The binder, a small protein of two helices, covers a surface of the molybdenum cofactor biosynthesis protein MoaE from Staphylococcaceae that spans helices, strands and connecting loops. All structures and binding effects described here come from computer prediction, not from experiment.

Target sequence: MGTYEIIDQPIDVQKYDQLLMTKHGAKVIFTGHVREWTFGHQTSYLEYEAYIDMATKQLEMIGEEVQQKFKGVDVSIVHRIGRLDLTDIAVLIITVSPHRKDCYNANEYVIERIKEVVTIWKKEVYADGEHWVLGQNQYRGEEE

Starting binder sequence: KTLEQLWAERRALSLRLMRLHVKKHRAGTGEEGARKRARYSAKIADVMAALDDVFDQIMEAKQ

Modelled complex:
């Protein structure tokens, strides 16, 4: 049984690393971290915001999609909101599976779906300014 | 509506929601700031309701 959470505290990977059962032969843990350089901008920190109830439902929906597309895969998804400093974990995705190929594929599916569908946005604070981004939206010049 | 159309509506509403939050963050101080924050909060609630409705339709269409 997977967990789907939006939290405002540092992500404790071990707390969520509880999916593996005797039928599983593979586990993939993906952590997305805040990094310093994005498209030539030097990030000082990020601030994530979300429509929390909707974002949680969207994570649950992604978990359901994984179970439908990748038989035998179980998944947990955790996204942090609030202020994140460089190297902090923004997102945790754990997949477990009988076989490694589906375990990797399901994990990649989840991160791509989060970028597409989850109602979360961030402020990227740079040394010389700031910019608001919807999820992983790349059209920053289309803001008002 | 198709599932593709519903996902496009969700993305547009999510972008609008983010932009309203940004405006609310920038509303300033005093009575004028308070009036702006109240106006943006009302619009945010409308967009959140629209998002709930679109998401319900998405979940229904997936079944």
């Amino acid at each position: 049984m997977g967990t789907y959470e939006i939290i405002d505290q540092p992500i404790d990977v071990q707390k969520y690393d509880q999916l593996l059962m005797t039928k599983h032969g593979a586990k993939v843990i993906f952590t997305g971290h805040v990094r310093e350089w994005t498209f030539g901008h030097q990030t000082s920190y990020l601030e994530y915001e979300a429509y929390i109830d909707m974002a949680t439902k969207q994570l649950e929906m992604i978990g359901e999609e994984v179970q439908q597309k990748f038989k035998g895969v179980d998944v947990s998804i955790v996204h942090r909101i609030g202020r994140l400093d460089l190297t902090d974990i923004a997102v945790l995705i754990i997949t477990v599976s009988p076989h490694r190929k589906d375990c990797y594929n399901a994990n990649e599916y989840v991160i791509e779906r989060i970028k597409e569908v989850v109602t979360i946005w961030k402020k990227e604070v740079y040394a010389d300014g700031e910019h608001w981004v919807l999820g992983q939206n790349q059209y920053r010049g289309e803001e008002e | 509506k198709t599932l593709e159309q519903l996902w496009a509506e969700r993305r547009a509403l999510s972008l609008r929601l983010m932009r309203l939050h940004v405006k609310k963050h920038r509303a300033g101080t005093g009575e004028e700031g308070a009036r702006k924050r109240a106006r943006y909060s009302a619009k945010i609630a409308d967009v959140m309701a629209a998002l709930d409705d679109v998401f319900d339709q998405i979940m229904e269409a997936k079944q």

Each mutant is built on the baseline, the best design so far, and compared with it. Its replacements, always in the binder, carry forward only if it becomes the new baseline.

What happens with R26K+L51N? Predicted binding is much weaker. In the second helix, N51 trades the leucine's contact with target Y51 for target M54. The binder shifts, and its L17 and D52 also lose that tyrosine. Position 26 is peripheral, so a polar amide replacing a hydrophobic contact is the likelier cause.

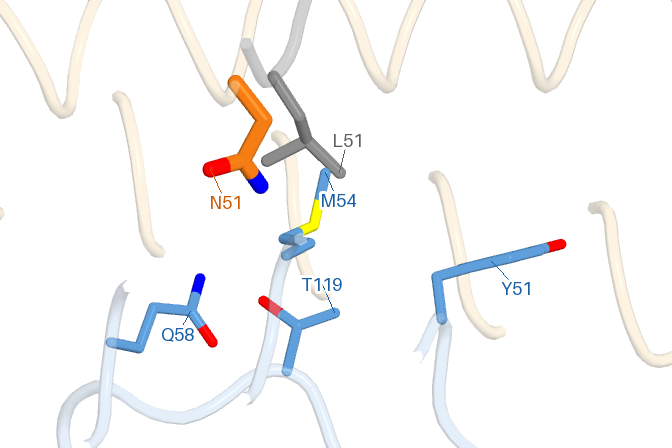
L51N near target Y51, M54, Q58 and T119, with the old side chain gray, the new one orange and target residues blue. The close-ups each come from a single predicted structure, whose polar contacts are dashed; the text goes by what most predictions agree on, which may be fewer bonds.

How does R11L+M48I fare? The modelled interface deteriorates sharply. L11 loses the arginine's faint contacts, while I48 keeps target Y51 and adds M54. The binder moves, and its H25 leaves target E49 and W132, a loss that may outweigh the gains.

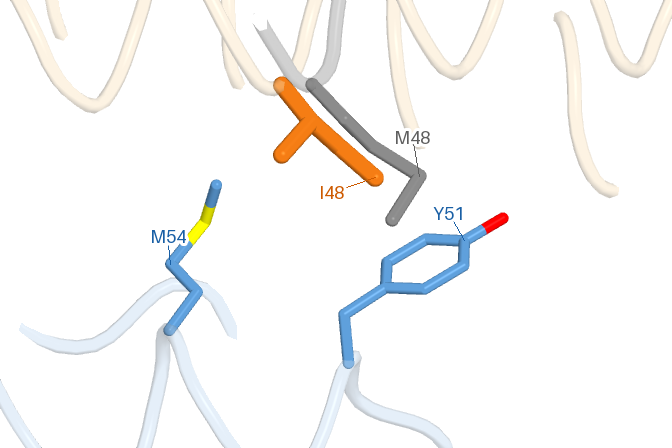
M48I beside target Y51 and M54.

What does V47T+M48E do? It is predicted to bind better and becomes the baseline. Position 47 makes no lasting target contact either way. E48 rests against target Y51 as methionine did, and binder D52 now lies against that ring too. Glutamate may suit a partly exposed site, though neither replacement is tested alone.

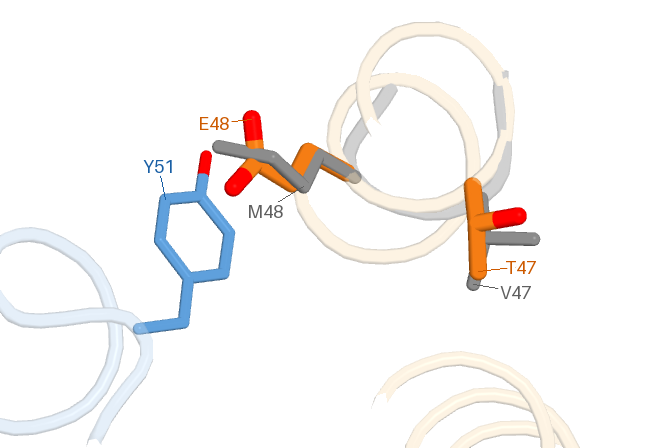
M48E and V47T with target Y51.

What follows from M18N+F55Y? The pair is computed to be highly unfavorable, and the binder cannot be reliably placed. In the baseline, M18 covers target W121, W132, V133 and L134, while F55 lies across target M54, K57, Q58 and M61. Added polarity could disrupt either largely hydrophobic cluster.

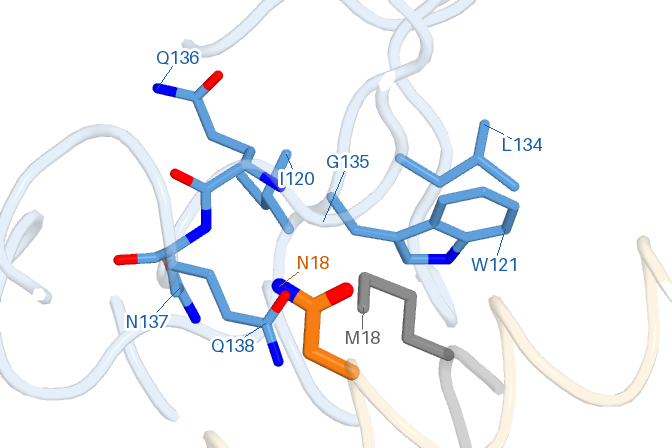
M18N near target W121, L134 and neighboring residues.

How about V22L+D52M? Predicted binding is far weaker, with no dependable binding position. Methionine cannot reproduce D52's hydrogen bond to target Y51, and leucine may be too large where valine meets target W132.

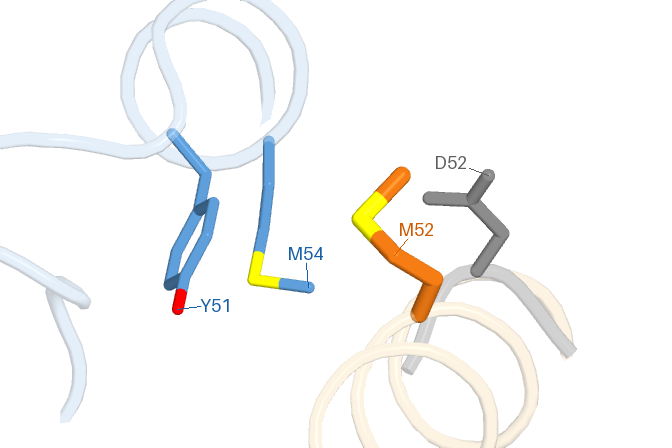
D52M beside target Y51 and M54.

What is the effect of R10L+M18F? The modelled interface improves, making this the baseline. F18 keeps the methionine's partners and adds target Y139, plausibly because a ring suits this aromatic patch. L10 only grazes target Q58, giving up hydrogen bonds to target T119 and the backbone of E116 and V117. Binder S14 also loses its bond to T119.

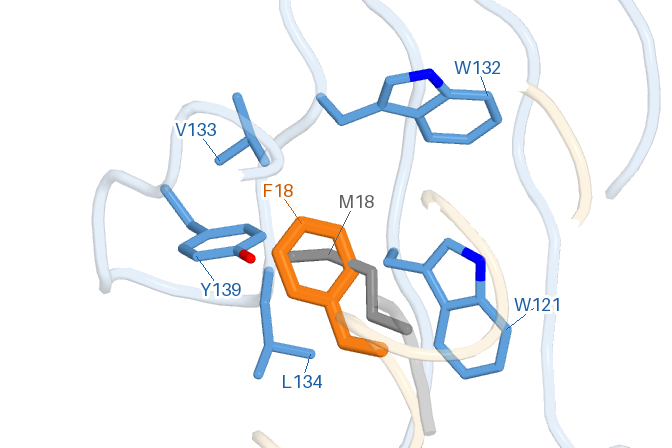
M18F among target W121, W132, V133, L134 and Y139.

Where does W7Q+R19F lead? It is predicted to be harmless, but brings no gain and is not kept. Q7 abandons target M61 and V117, and F19 swaps the arginine's hydrogen bond and contact with target Y139 for contact with E143. The contacts do not explain why these losses cost so little.

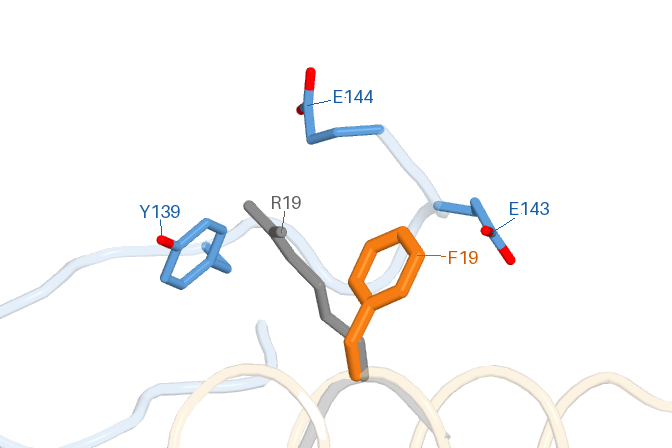
R19F near target Y139, E143 and E144.

What comes of L17M+F18Y? The mutant is predicted to bind much worse. M17 keeps target Y51 but loses W121, Y18 loses target W132 and Y139, and binder L15 leaves target L134. The tyrosine hydroxyl may fit poorly here, though the more flexible methionine could share the blame.

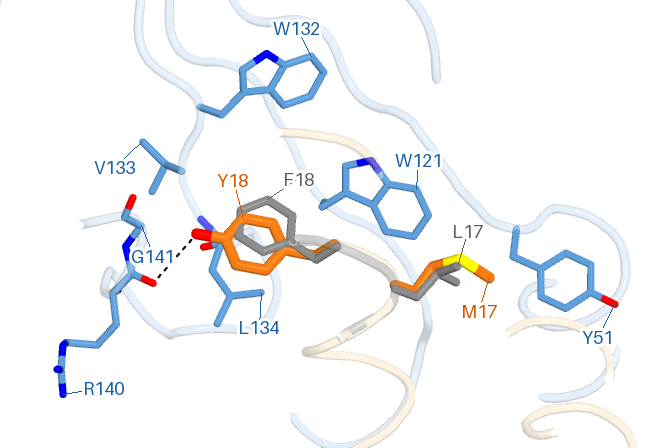
F18Y and L17M with target residues including Y51, W121, W132 and L134.

How does V22N+M59E perform? It is predicted to be very harmful. N22 still meets target W132, but with a polar amide. E59 gives up hydrophobic contact with target M61 and sits near target E64, where the negative charges probably repel. Binder F55 also loses target Q58.

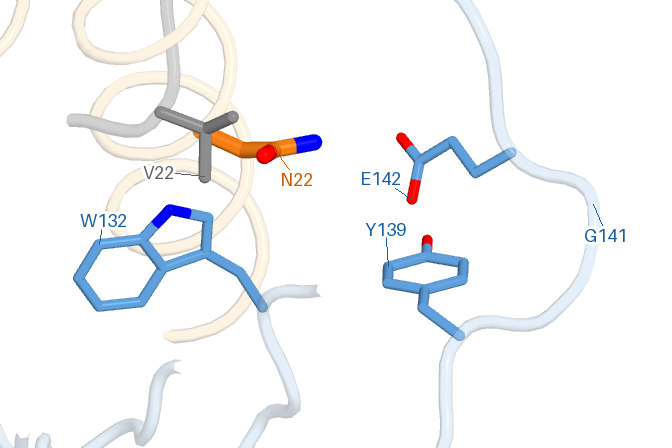
V22N near target W132 and Y139.

What does E48D+D52P change? Predicted binding is weaker. D48 stays against target Y51 and adds a backbone hydrogen bond. P52 touches target M54, but the aspartate's bond to the tyrosine is gone, and proline may strain the second helix.

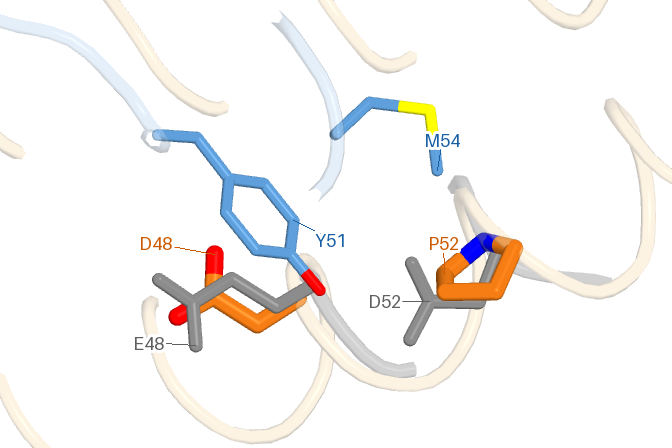
D52P and E48D beside target Y51 and M54.

What results from F18M+E48K? The modelled interface deteriorates. M18 retains only target W121 from the phenylalanine's broad patch. K48 still touches target Y51, so the contacts do not show whether reversing the charge matters.

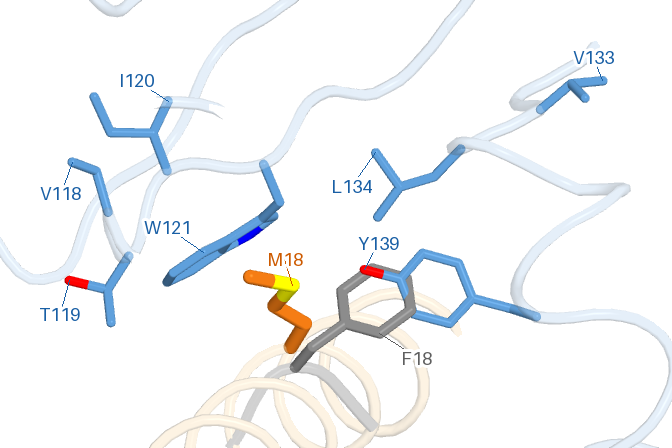
F18M near target W121, V133, L134 and Y139.

And W7L+E48M? This pair is computed to be unfavorable. L7 loses target M61 and V117, while M48 keeps target Y51. Since the W7Q mutant tolerates the same loss, removing the glutamate is the likelier cause.

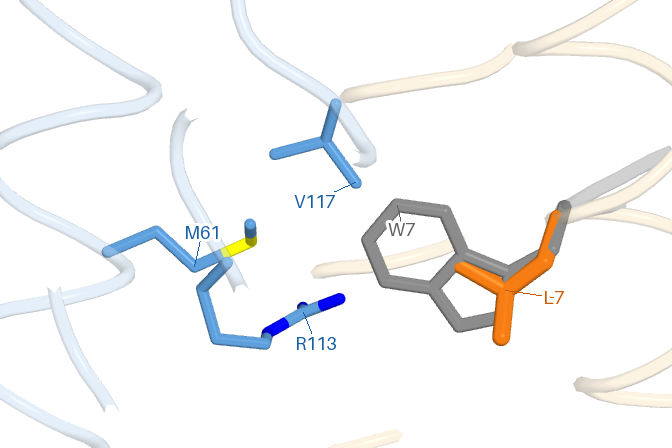
W7L with target M61, R113 and V117.

How does R19Y+E48I turn out? Predicted binding is much weaker. Y19 touches target Y139 without the arginine's hydrogen bond. I48 keeps target Y51, but binder L51 loses it and binder L15 leaves target L134. Both mutants with I48 do badly, perhaps because a side chain branched near the backbone sits awkwardly there.

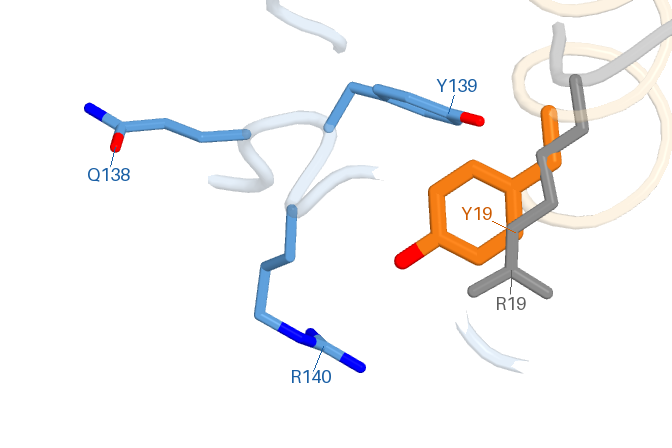
R19Y beside target Q138, Y139 and R140.

What happens with L51F+F55E? It is predicted to bind far worse, and no trustworthy complex emerges. E55 puts a charge where the ring lay against target M54 and M61, and F51 may crowd target Y51. Either could be responsible.

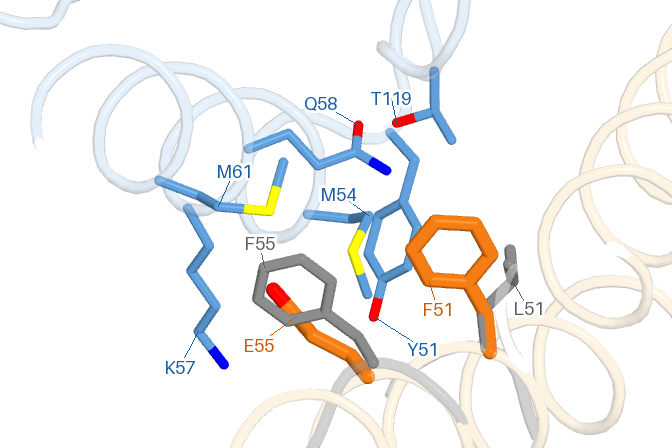
F55E and L51F, overlaid on the earlier design's pose, near target Y51, M54, K57, Q58 and M61.

What is the outcome of L17I+M59F? The replacements are predicted to be harmful together. I17 holds target W121 but loses Y51, and F59 leaves target M61 to brush E64. Both stay hydrophobic, which suggests that shape matters too.

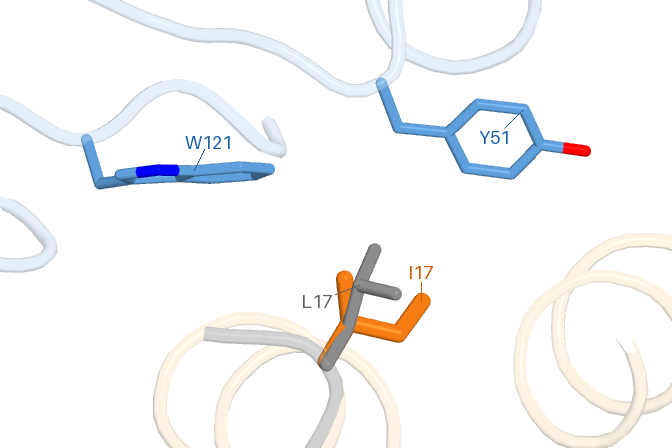
L17I with target Y51 and W121.

What does W7F+L10N bring? Predicted binding is stronger, and this becomes the baseline. F7 keeps target M61 and V117 and adds R113. Where leucine hardly reached target Q58, N10 hydrogen-bonds to it and to the target's V117 backbone, so a short amide appears well matched. Binder L51 gains target T119, although F18 loses target Y139.

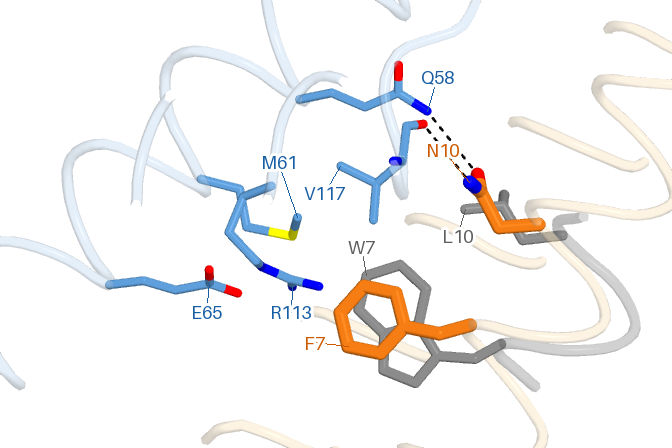
W7F and L10N among target Q58, M61, E65, R113 and V117.

How does R19Y+R26K compare? Predicted binding is essentially unchanged, so the baseline stays. Both old arginines are now peripheral, and both new side chains reach target Y139, apparently to little benefit. This points toward L51N and E48I as the culprits in the earlier pairings, although the baselines differ.

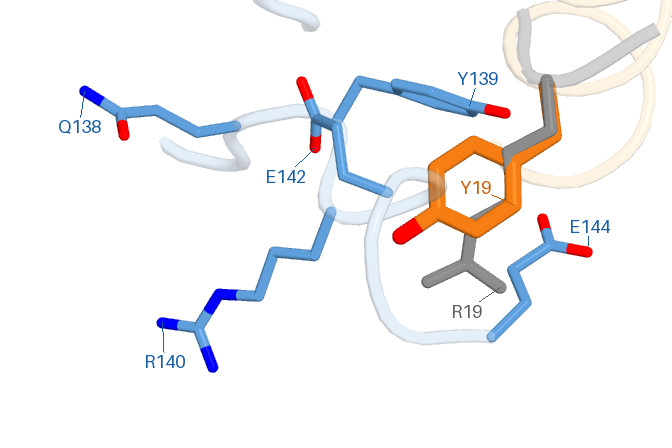
R19Y near target Y139 and its neighbors.

What about S14T+F18L? The pair is computed to be neutral and is not kept. L18 holds target W121 and W132 but loses V133 and L134. T14 settles against target T119 and L134, which serine only skimmed, and may compensate.

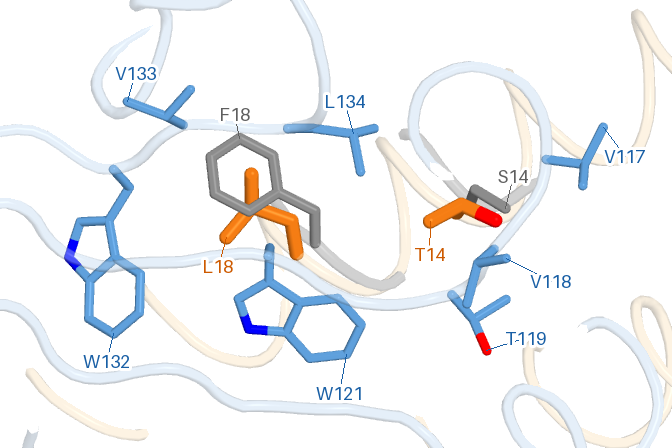
F18L and S14T with target residues including T119, W121, W132 and L134.

What does H21M+K62R do? It is predicted to bind worse. M21 meets target W121 as histidine did, though without a ring. R62 keeps the salt bridge to target E65 but loses the lysine's contact with target M61, which may contribute.

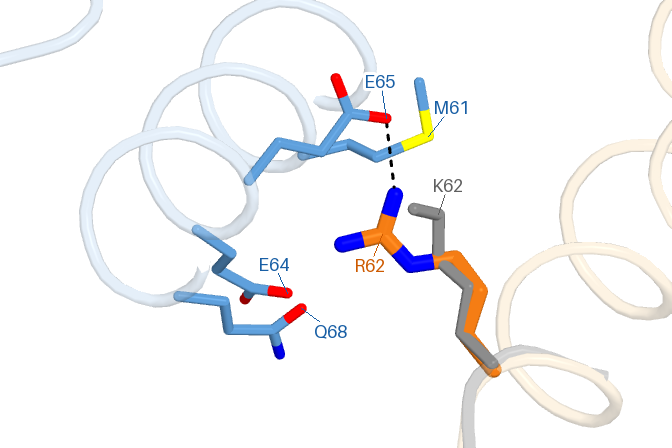
K62R near target M61, E64, E65 and Q68.

The best design overall is the W7F+L10N mutant. It differs from the start by W7F+R10N+M18F+V47T+M48E, has a confidently modelled interface and is predicted to bind far better.

Final binder sequence: KTLEQLFAENRALSLRLFRLHVKKHRAGTGEEGARKRARYSAKIADTEAALDDVFDQIMEAKQ

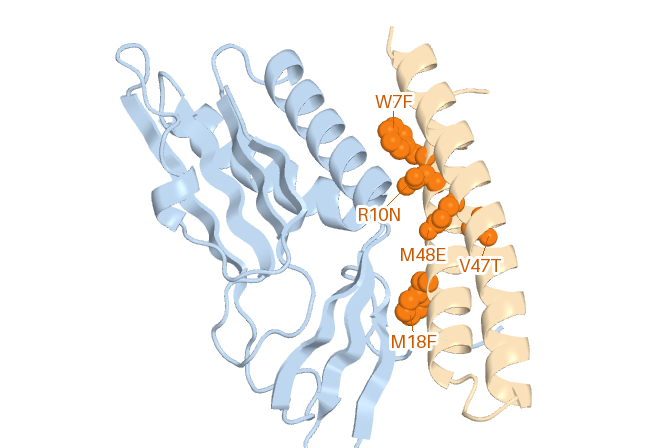
The final complex, with the target pale blue, the binder pale orange and side chains that differ from the start as orange spheres.

Against this target, the predictions favor hydrophobic cover for W121, W132, V133 and L134, supplied by the binder's L15, L17, F18 and V22. Leucine also serves at 18 when paired with T14. They favor surrounding target Y51 with the binder's L17, E48, L51 and hydrogen-bonding D52, and covering target M61 with the binder's F7, F55 and M59. Polar links complete the interface: binder N10 to target Q58 and the V117 backbone, binder H25 to target E49, and binder K62 to target E65. Binder positions 19 and 26 appear tolerant.

Because replacements come in pairs, individual blame remains uncertain. Still, the predictions argue against polar groups at binder positions 18, 22, 51 and 55, a negative charge at 59 near target E64, isoleucine at 48, and giving up the hydrogen bond from D52.